# Reading a nanobody's interface with proteasome assembly chaperone 3

The target is proteasome assembly chaperone 3 from Laurasiatheria.

Target sequence: MEGKPLLTSKQKTEVVCGVPTQVVCTSFNSHILVVVTQFGKMGTLVSLEPSTVAGDISKPVLTTKVLLGQDEPLIHVFAKNLVTFVSQEAGNRAVLLALAVKDRSVEGLKALKEVIQSCQVQ

Starting nanobody, numbered sequentially along the chain: QVQLVESGGGMVQPGGSLRLSCAASGFTISEALMSWVRRAPGKGPEWVSTIIAPENFIYYADSVKGRFTISRDNAKNTLYLQMNSLKPEDTALYYCAAVLFSTLRLHWGQGTQVTVSS

This is the structural model for those sequences.
């Protein structure tokens, strides 16, 4: 039995560089869930957790781990670029990202960030 | 203590059906991302399907879309995978996997074997 309702969830579907794309953002007590999916797939599941880099306590950085899916170096960089602002604007909460987008271009990244910004939750 | 226990595997002919169950304890499945992952002999893990609470967002791999249905029963704290139109290529050890929202840690069950052969 669910004892406590979730705080907020927002979702939006947009065409991103010609591909219908669904974005879902849901706020939980300990983290933000972000789903960016095309064609009804989960894709790669990445956790992004804030950590303090030695000597720089003013800006925590996100440490990424692929939980499910193919662990390629580009996915770590893309995930950080895509959702670091989500963590920062949510009080440095961790982010759980489900990412099913093949386009890794700068144009695609910028477009996806704009859709995520329109779905931000606190 | 988090535990995931799969059941319902077995041997079936091509075109047959099986329903897998994953009984969860030590956490509430409605507060987790729940997945099925399979590993065929000599191959690495292949993601099959995911259900994400509470909105029940559901996703499938292309290889199973239209044939498999993921579901959950929150009252029984149990995840299911209904597998229809089974093919020899579906032969694998099927694992239940959970990512708890509270810890962001991945947990695995022991797996249940599905064998599809004539």
């Amino acid at each position: 039995m669910e004892g406590k309702p979730l705080l907020t969830s927002k979702q939006k579907t947009e065409v991103v560089c010609g591909v219908p794309t669904q974005v879902v953002c849901t706020s939980f007590n300990s983290h933000i869930l972000v789903v960016v999916t095309q064609f009804g797939k989960m894709g790669t599941l990445v956790s992004l957790e804030p950590s303090t880099v030695a000597g720089d306590i003013s800006k925590p950085v996100l440490t990424t781990k692929v939980l499910l899916g193919q662990d390629e170096p580009l996915i770590h960089v893309f995930a950080k670029n895509l959702v670091t602002f989500v963590s920062q604007e949510a009080g440095n909460r961790a982010v759980l990202l489900a990412l099913a987008v093949k386009d890794r271009s700068v144009e695609g990244l910028k477009a996806l960030k704009e859709v995520i910004q329109s779905c931000q939750v606190q | 203590q988090v535990q995931l226990v799969e059941s319902g595997g077995g041997m079936v002919q091509p075109g047959g059906s099986l329903r897998l169950s994953c009984a969860a304890s030590g956490f509430t499945i409605s507060e987790a991302l729940m997945s099925w992952v399979r590993r065929a002999p000599g191959k690495g893990p292949e993601w099959v399907s995911t259900i994400i609470a509470p909105e029940n967002f559901i996703y499938y791999a292309d290889s199973v879309k239209g044939r498999f249905t993921i579901s959950r029963d929150n009252a029984k704290n149990t995840l299911y995978l209904q597998m229809n139109s089974l093919k020899p290529e579906d032969t694998a050890l099927y694992y239940c996997a959970a990512v708890l929202f509270s810890t962001l840690r991945l947990h695995w069950g022991q797996g249940t074997q599905v064998t599809v052969s004539s």

All structures and binding outcomes here are computed, and none is measured.

## Aromatic side chains in CDR2 and CDR3

Step 1. Where p.Phe57Leu and p.Tyr59Asn are made, the binder's predicted affinity slips. Beforehand, its Phe57 rests on target Val24, and its Tyr59 covers target Thr37, Gly40, Lys41 and Met42. The variant cannot be placed reliably, so its contacts are unknown. The starting design remains the incumbent, the best so far.

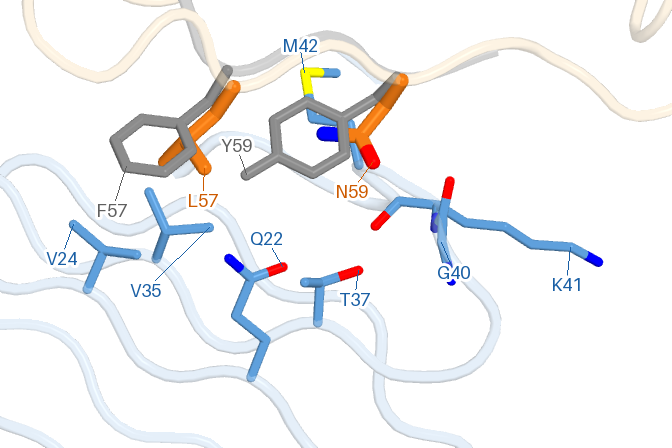
Mutations p.Phe57Leu and p.Tyr59Asn near target Val24 and Thr37, with old side chains gray, new ones orange and target residues blue. These views use one predicted model apiece and draw its polar contacts as dashes; some don't hold up in repeat predictions, and the text doesn't count them.

Step 2. Summary for p.Tyr59Gln with p.Phe101Val: a large predicted setback. In CDR3, Phe101 lies against target Phe28, His31 and Leu96. No dependable pose emerges for the variant, but removing rings from two separate patches plausibly sacrifices much buried surface.

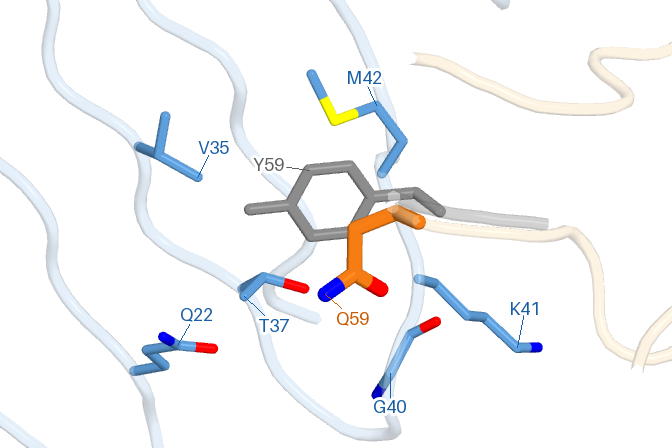
Mutation p.Tyr59Gln near target Thr37, Gly40, Lys41 and Met42.

Step 3. Following p.Phe101Met, predicted binding is enhanced. Methionine keeps target Phe28 and Leu96 and reaches target Leu33, while giving up packing on target His31 and a backbone hydrogen bond to target Ser30. A flexible chain may fit this hydrophobic patch better than a rigid ring. This variant becomes the incumbent.

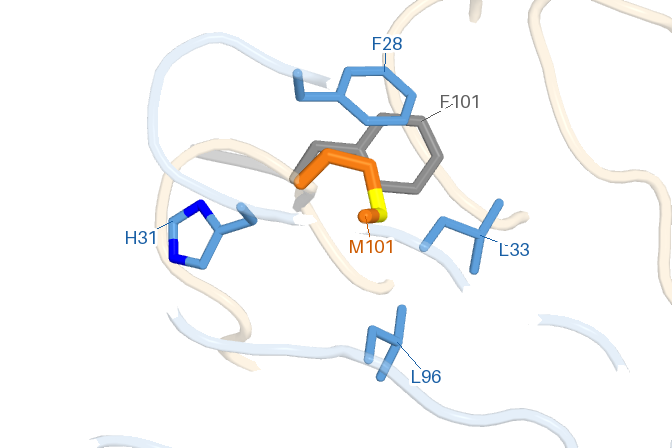
Mutation p.Phe101Met among target Phe28, His31, Leu33 and Leu96.

## CDR2 and the target's strands

Step 4. With p.Pro54Ala and p.Glu55Ile, modelled affinity falls. Ile55 gains packing on target Thr26, but Ala54 only grazes target Phe28, where proline sat snugly. Binder Phe57 also loses target Gln11 and Val24, and Tyr59 loses the hydrogen bond it makes to target Gln22 in the incumbent. These losses may outweigh the gains.

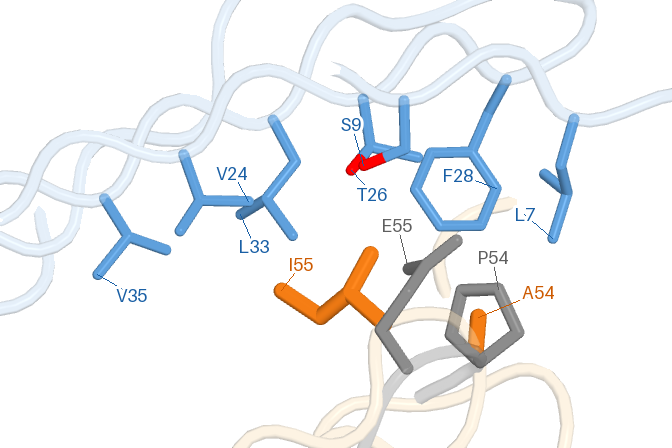
Mutations p.Pro54Ala and p.Glu55Ile beside target Thr26 and Phe28.

Step 5. The verdict on p.Ser35Thr with p.Tyr59Thr: a predicted setback. Binder position 35 hardly reaches the target with either residue. Thr59 retains target Gly40 and Lys41 but loses Gln22, Thr37 and Met42, suggesting that threonine is too short to span the site.

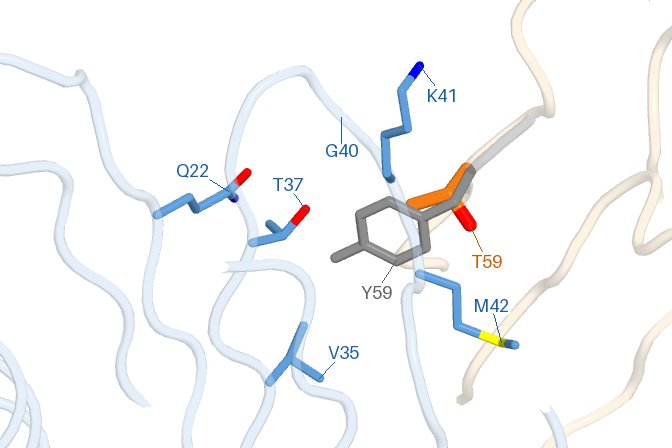
Mutation p.Tyr59Thr with target Gln22, Gly40 and Lys41.

Step 6. After p.Tyr59Asn and p.Met101Phe, computed binding is greatly reduced. The pair undoes the methionine substitution and removes the ring that bridges target Gln22 and Met42. Both changes may contribute, though there is no trustworthy pose to show how.

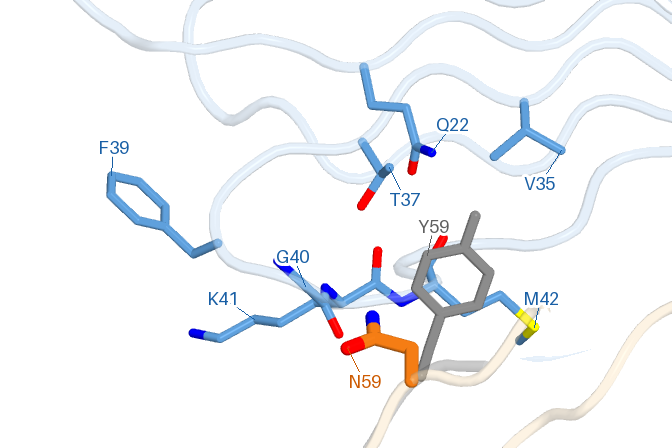
Mutation p.Tyr59Asn, overlaid on the earlier design's pose, near target Gln22 and Met42.

Step 7. Where p.Tyr59Phe is made, expected affinity drops. The ring still covers target Thr37, Gly40, Lys41 and Met42, but without a hydroxyl it cannot hydrogen-bond to target Gln22. That bond probably matters, since new ones from binder Glu55 to target Ser9 and Thr26 do not compensate.

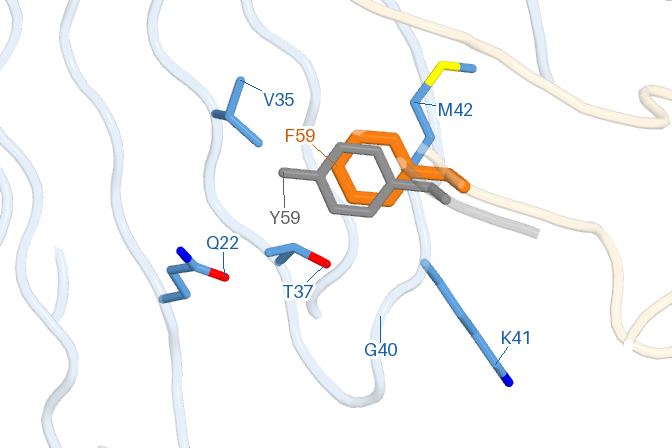
Mutation p.Tyr59Phe beside target Gln22, Thr37 and Met42.

Step 8. Summary for p.Glu55Ile with p.Phe57Leu: a predicted improvement. Ile55 settles against target Thr26, which glutamate only brushed. Leu57 keeps target Val24 while releasing Gln11, and binder Tyr59 gains target Val35. Compact aliphatic side chains may suit these strands, although neither mutation can be credited separately. Both pass into the new incumbent.

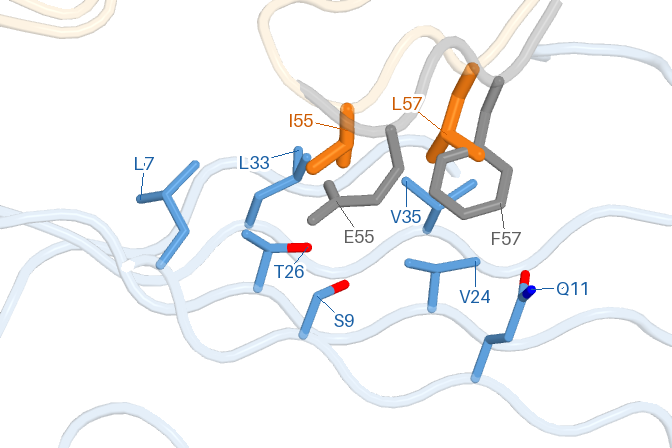
Mutations p.Glu55Ile and p.Phe57Leu near target Gln11, Val24 and Thr26.

## Around target Leu45

Step 9. Following p.Val99Ile, modelled binding is reduced. In the incumbent, Val99 touches target Leu67, and isoleucine adds target Leu45. The contacts do not explain the decline, a reminder that touching more residues need not mean fitting better.

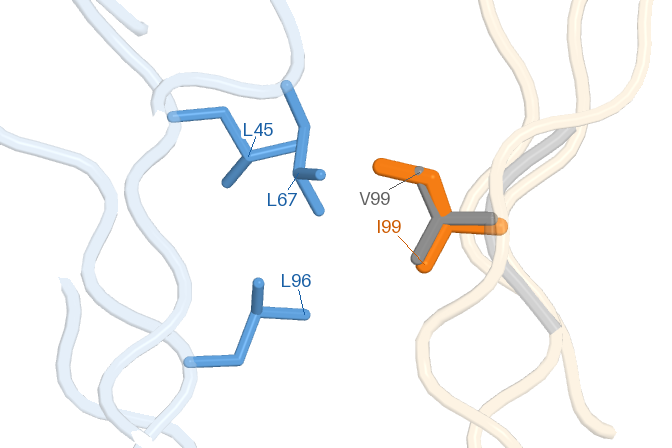
Mutation p.Val99Ile among target Leu45, Leu67 and Leu96.

Step 10. With p.Ser35Phe and p.Pro54Ala, predicted affinity climbs. Serine scarcely reached the target, whereas Phe35 in CDR1 meets target Met42, Leu45 and Leu68. Ala54 keeps target Phe28 but loses Leu7, and binder Leu33 shifts from target Leu45 to target Leu33 and Leu96. Filling a hydrophobic gap with the ring is a plausible explanation, though that mutation is not tested alone. The incumbent now carries both.

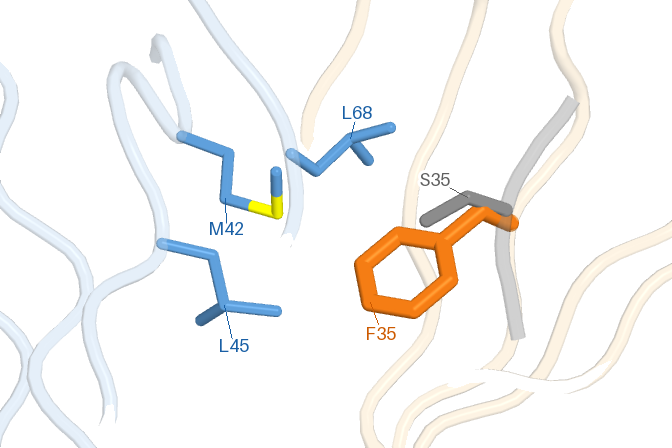
Mutation p.Ser35Phe facing target Met42, Leu45 and Leu68.

## Around the target's His31 and Gly40 loops

Step 11. The verdict on p.Tyr59Leu with p.Leu104Ser: a large computed setback. Leu59 touches only target Gly40 and Met42 and cannot hydrogen-bond to Gln22. Binder Leu104 spanned target His31, Ser47, Glu49 and Leu96; serine keeps just His31, adding a hydrogen bond to it. That bond seems a poor exchange for the packing lost at both sites.

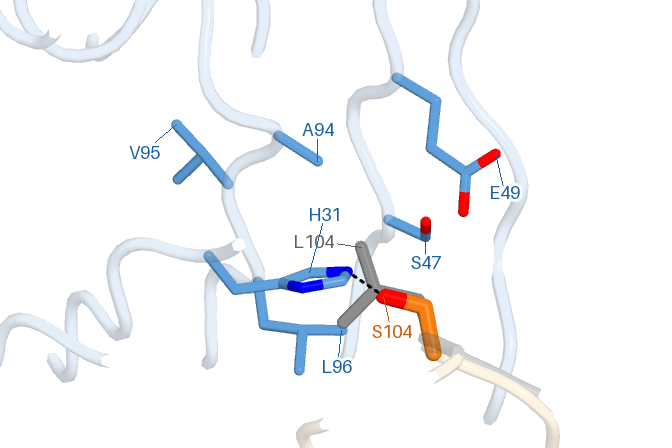
Mutation p.Leu104Ser near target His31, Ser47, Glu49 and Leu96.

Step 12. After p.Ser30Gly and p.Tyr59Asn, predicted binding is sharply reduced. Binder Ser30 merely skimmed target Phe28, and glycine makes no lasting contact. Asn59 hydrogen-bonds to the backbone of target Gly40 but abandons target Gln22, Val35 and Thr37, which makes it the likelier cause.

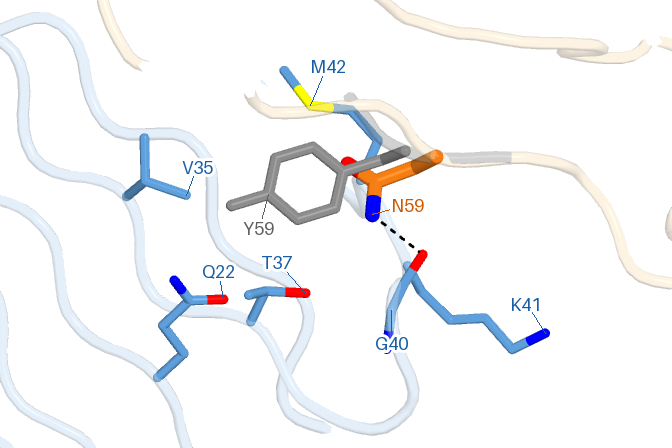
Mutation p.Tyr59Asn with target Gln22, Thr37 and Gly40.

Step 13. Where p.Ala54Leu and p.Ile55Leu are made, modelled affinity plunges. Leu54 adds target Leu7, and Leu55 rests on target Thr26, which Ile55 only grazes in this incumbent. These local contacts do not account for the result. Farther away, binder Met101 loses its packing on target His31 and takes over from binder Ser102 in bonding to it, so the altered CDR2 may shift the whole binder.

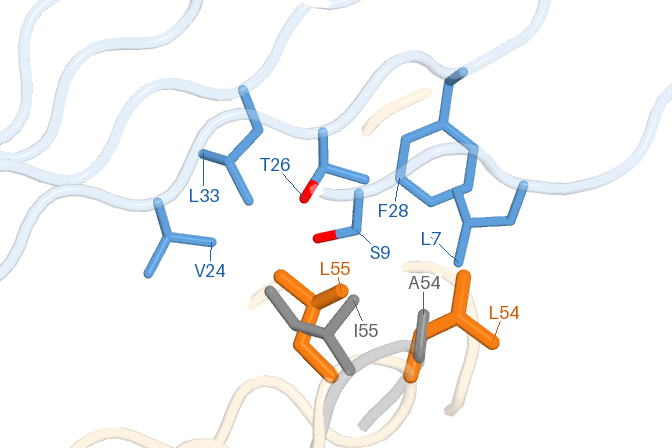
Mutations p.Ala54Leu and p.Ile55Leu near target Leu7, Thr26 and Phe28.

## CDR3 and the patch around target Phe28

Step 14. Summary for p.Leu57Tyr with p.Met101Leu: a large predicted setback. Tyr57 trades target Val24 for Val35, and binder Tyr59 loses its bond to target Gln22. Leu101 keeps target Phe28 and bonds to His31 through the backbone, but misses target Leu33 and Leu96. Branched leucine may lack methionine's reach.

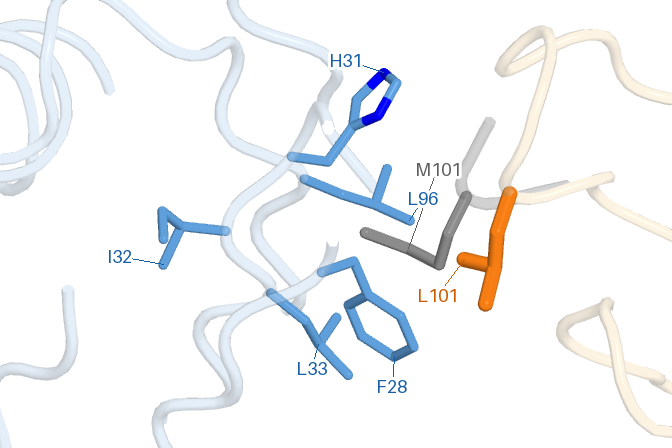
Mutation p.Met101Leu among target Phe28, His31, Leu33 and Leu96.

Step 15. Following p.Phe35Tyr and p.Met101Leu, computed binding is reduced. Tyr35 meets the same target residues as phenylalanine, though it brings a hydroxyl into nonpolar surroundings. Leu101 again misses target Leu33 and Leu96. The repetition casts suspicion on leucine without isolating its effect.

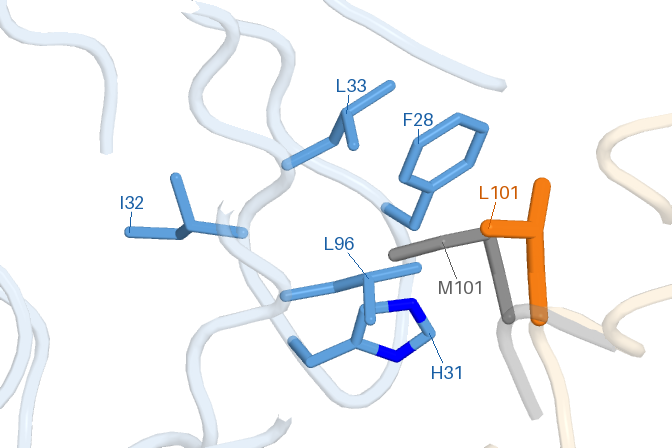
Mutation p.Met101Leu beside target Phe28, His31 and Leu96.

Step 16. With p.Ser102Asp, predicted affinity is essentially preserved. Both residues make a backbone hydrogen bond to target His31, an interaction that probably depends little on the side chain. The incumbent keeps serine.

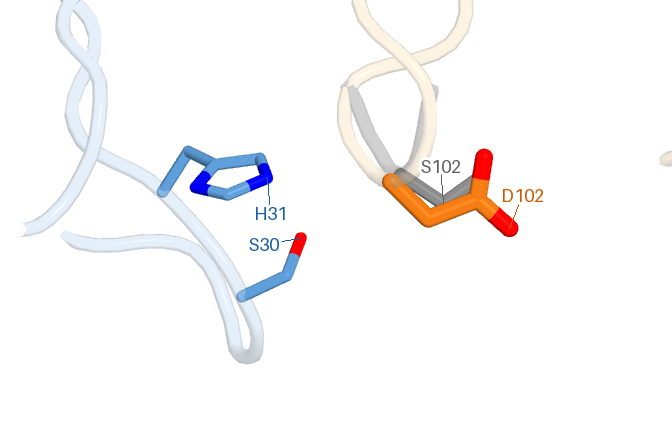
Mutation p.Ser102Asp next to target Ser30 and His31.

Step 17. The verdict on p.Tyr59Asn with p.Met101Phe, now in the current incumbent: a large modelled setback. The pair replaces the residues that reach target Gln22 on one side and target Leu33 on the other. As in step 6, the pose is too uncertain for new contacts to be read.

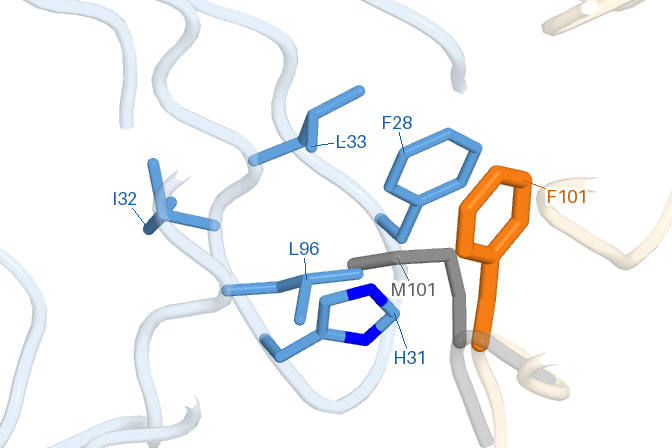
Mutation p.Met101Phe near target Phe28, Leu33 and Leu96.

## CDR2 near target Gln22

Step 18. After p.Tyr59Asn alone, expected binding is greatly reduced. Asparagine holds only target Gly40, losing Gln22, Val35, Thr37 and Lys41. A small polar side chain apparently cannot replace the ring and its hydroxyl. This mutation could therefore explain much of the decline in the earlier pairs that contain it.

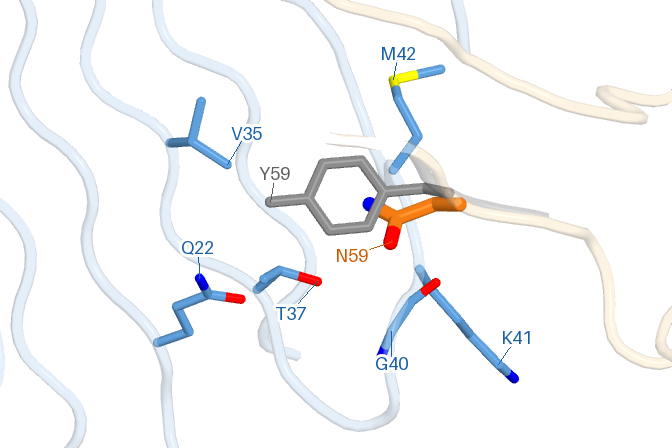
Mutation p.Tyr59Asn with target Gln22, Val35, Thr37 and Gly40.

Step 19. Where p.Leu57Lys and p.Tyr59Arg are made, predicted affinity falls steeply. Lys57 leaves target Val24 and just brushes Gln11. Arg59 hydrogen-bonds to target Gln22 but loses the ring's packing partners, and binder Asp62 loses its salt bridge to target Lys41. Added positive charge may be unwelcome near that lysine, and the hydrogen bond alone appears insufficient.

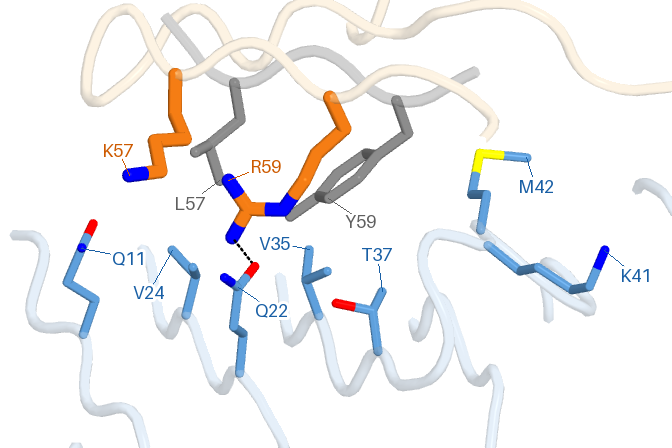
Mutations p.Leu57Lys and p.Tyr59Arg near target Gln22, Val24 and Lys41.

## The whole interface

The best design overall is the incumbent from step 10, carrying p.Ser35Phe, p.Pro54Ala, p.Glu55Ile, p.Phe57Leu and p.Phe101Met. It is predicted to bind far better than the start, with a confidently modelled interface.

Final sequence: QVQLVESGGGMVQPGGSLRLSCAASGFTISEALMFWVRRAPGKGPEWVSTIIAAINLIYYADSVKGRFTISRDNAKNTLYLQMNSLKPEDTALYYCAAVLMSTLRLHWGQGTQVTVSS

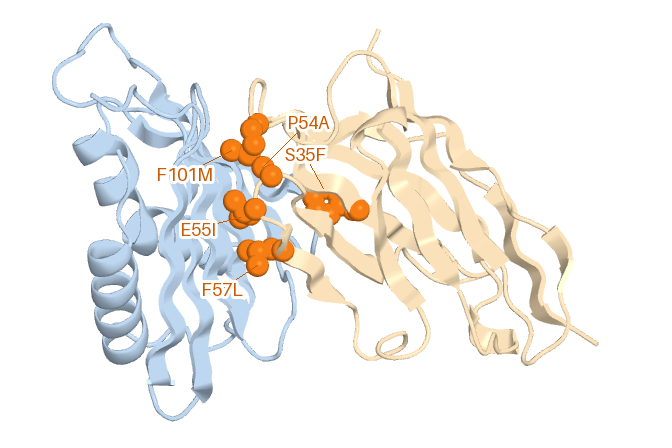
The final complex, with the target pale blue, the binder pale orange and side chains that differ from the start as orange spheres.

The predictions favor a largely hydrophobic binding surface with a few well-placed polar bonds. Binder position 59 calls for tyrosine, whose ring covers target Val35, Thr37, Gly40 and Lys41 while its hydroxyl reaches Gln22. Every variant replacing it fares worse. At 101, flexible methionine is preferred against target Phe28, Leu33 and Leu96, and at 99 valine is preferred to isoleucine.

Paired mutations give less direct support for phenylalanine at 35, against target Met42, Leu45 and Leu68, and for binder Ala54, Ile55, Leu57 and Leu104. The framework adds contacts that no step tests: Trp47 on target Met42, Trp108 on target Leu68, and Asp62 paired with target Lys41. Binder position 102 accepts serine or aspartate.

The predictions argue against shortening residue 59 or removing its hydroxyl, placing positive charges at both 57 and 59, and putting leucines at both 54 and 55. Variants with leucine or valine at 101, or serine at 104, also fare poorly, though always alongside another mutation.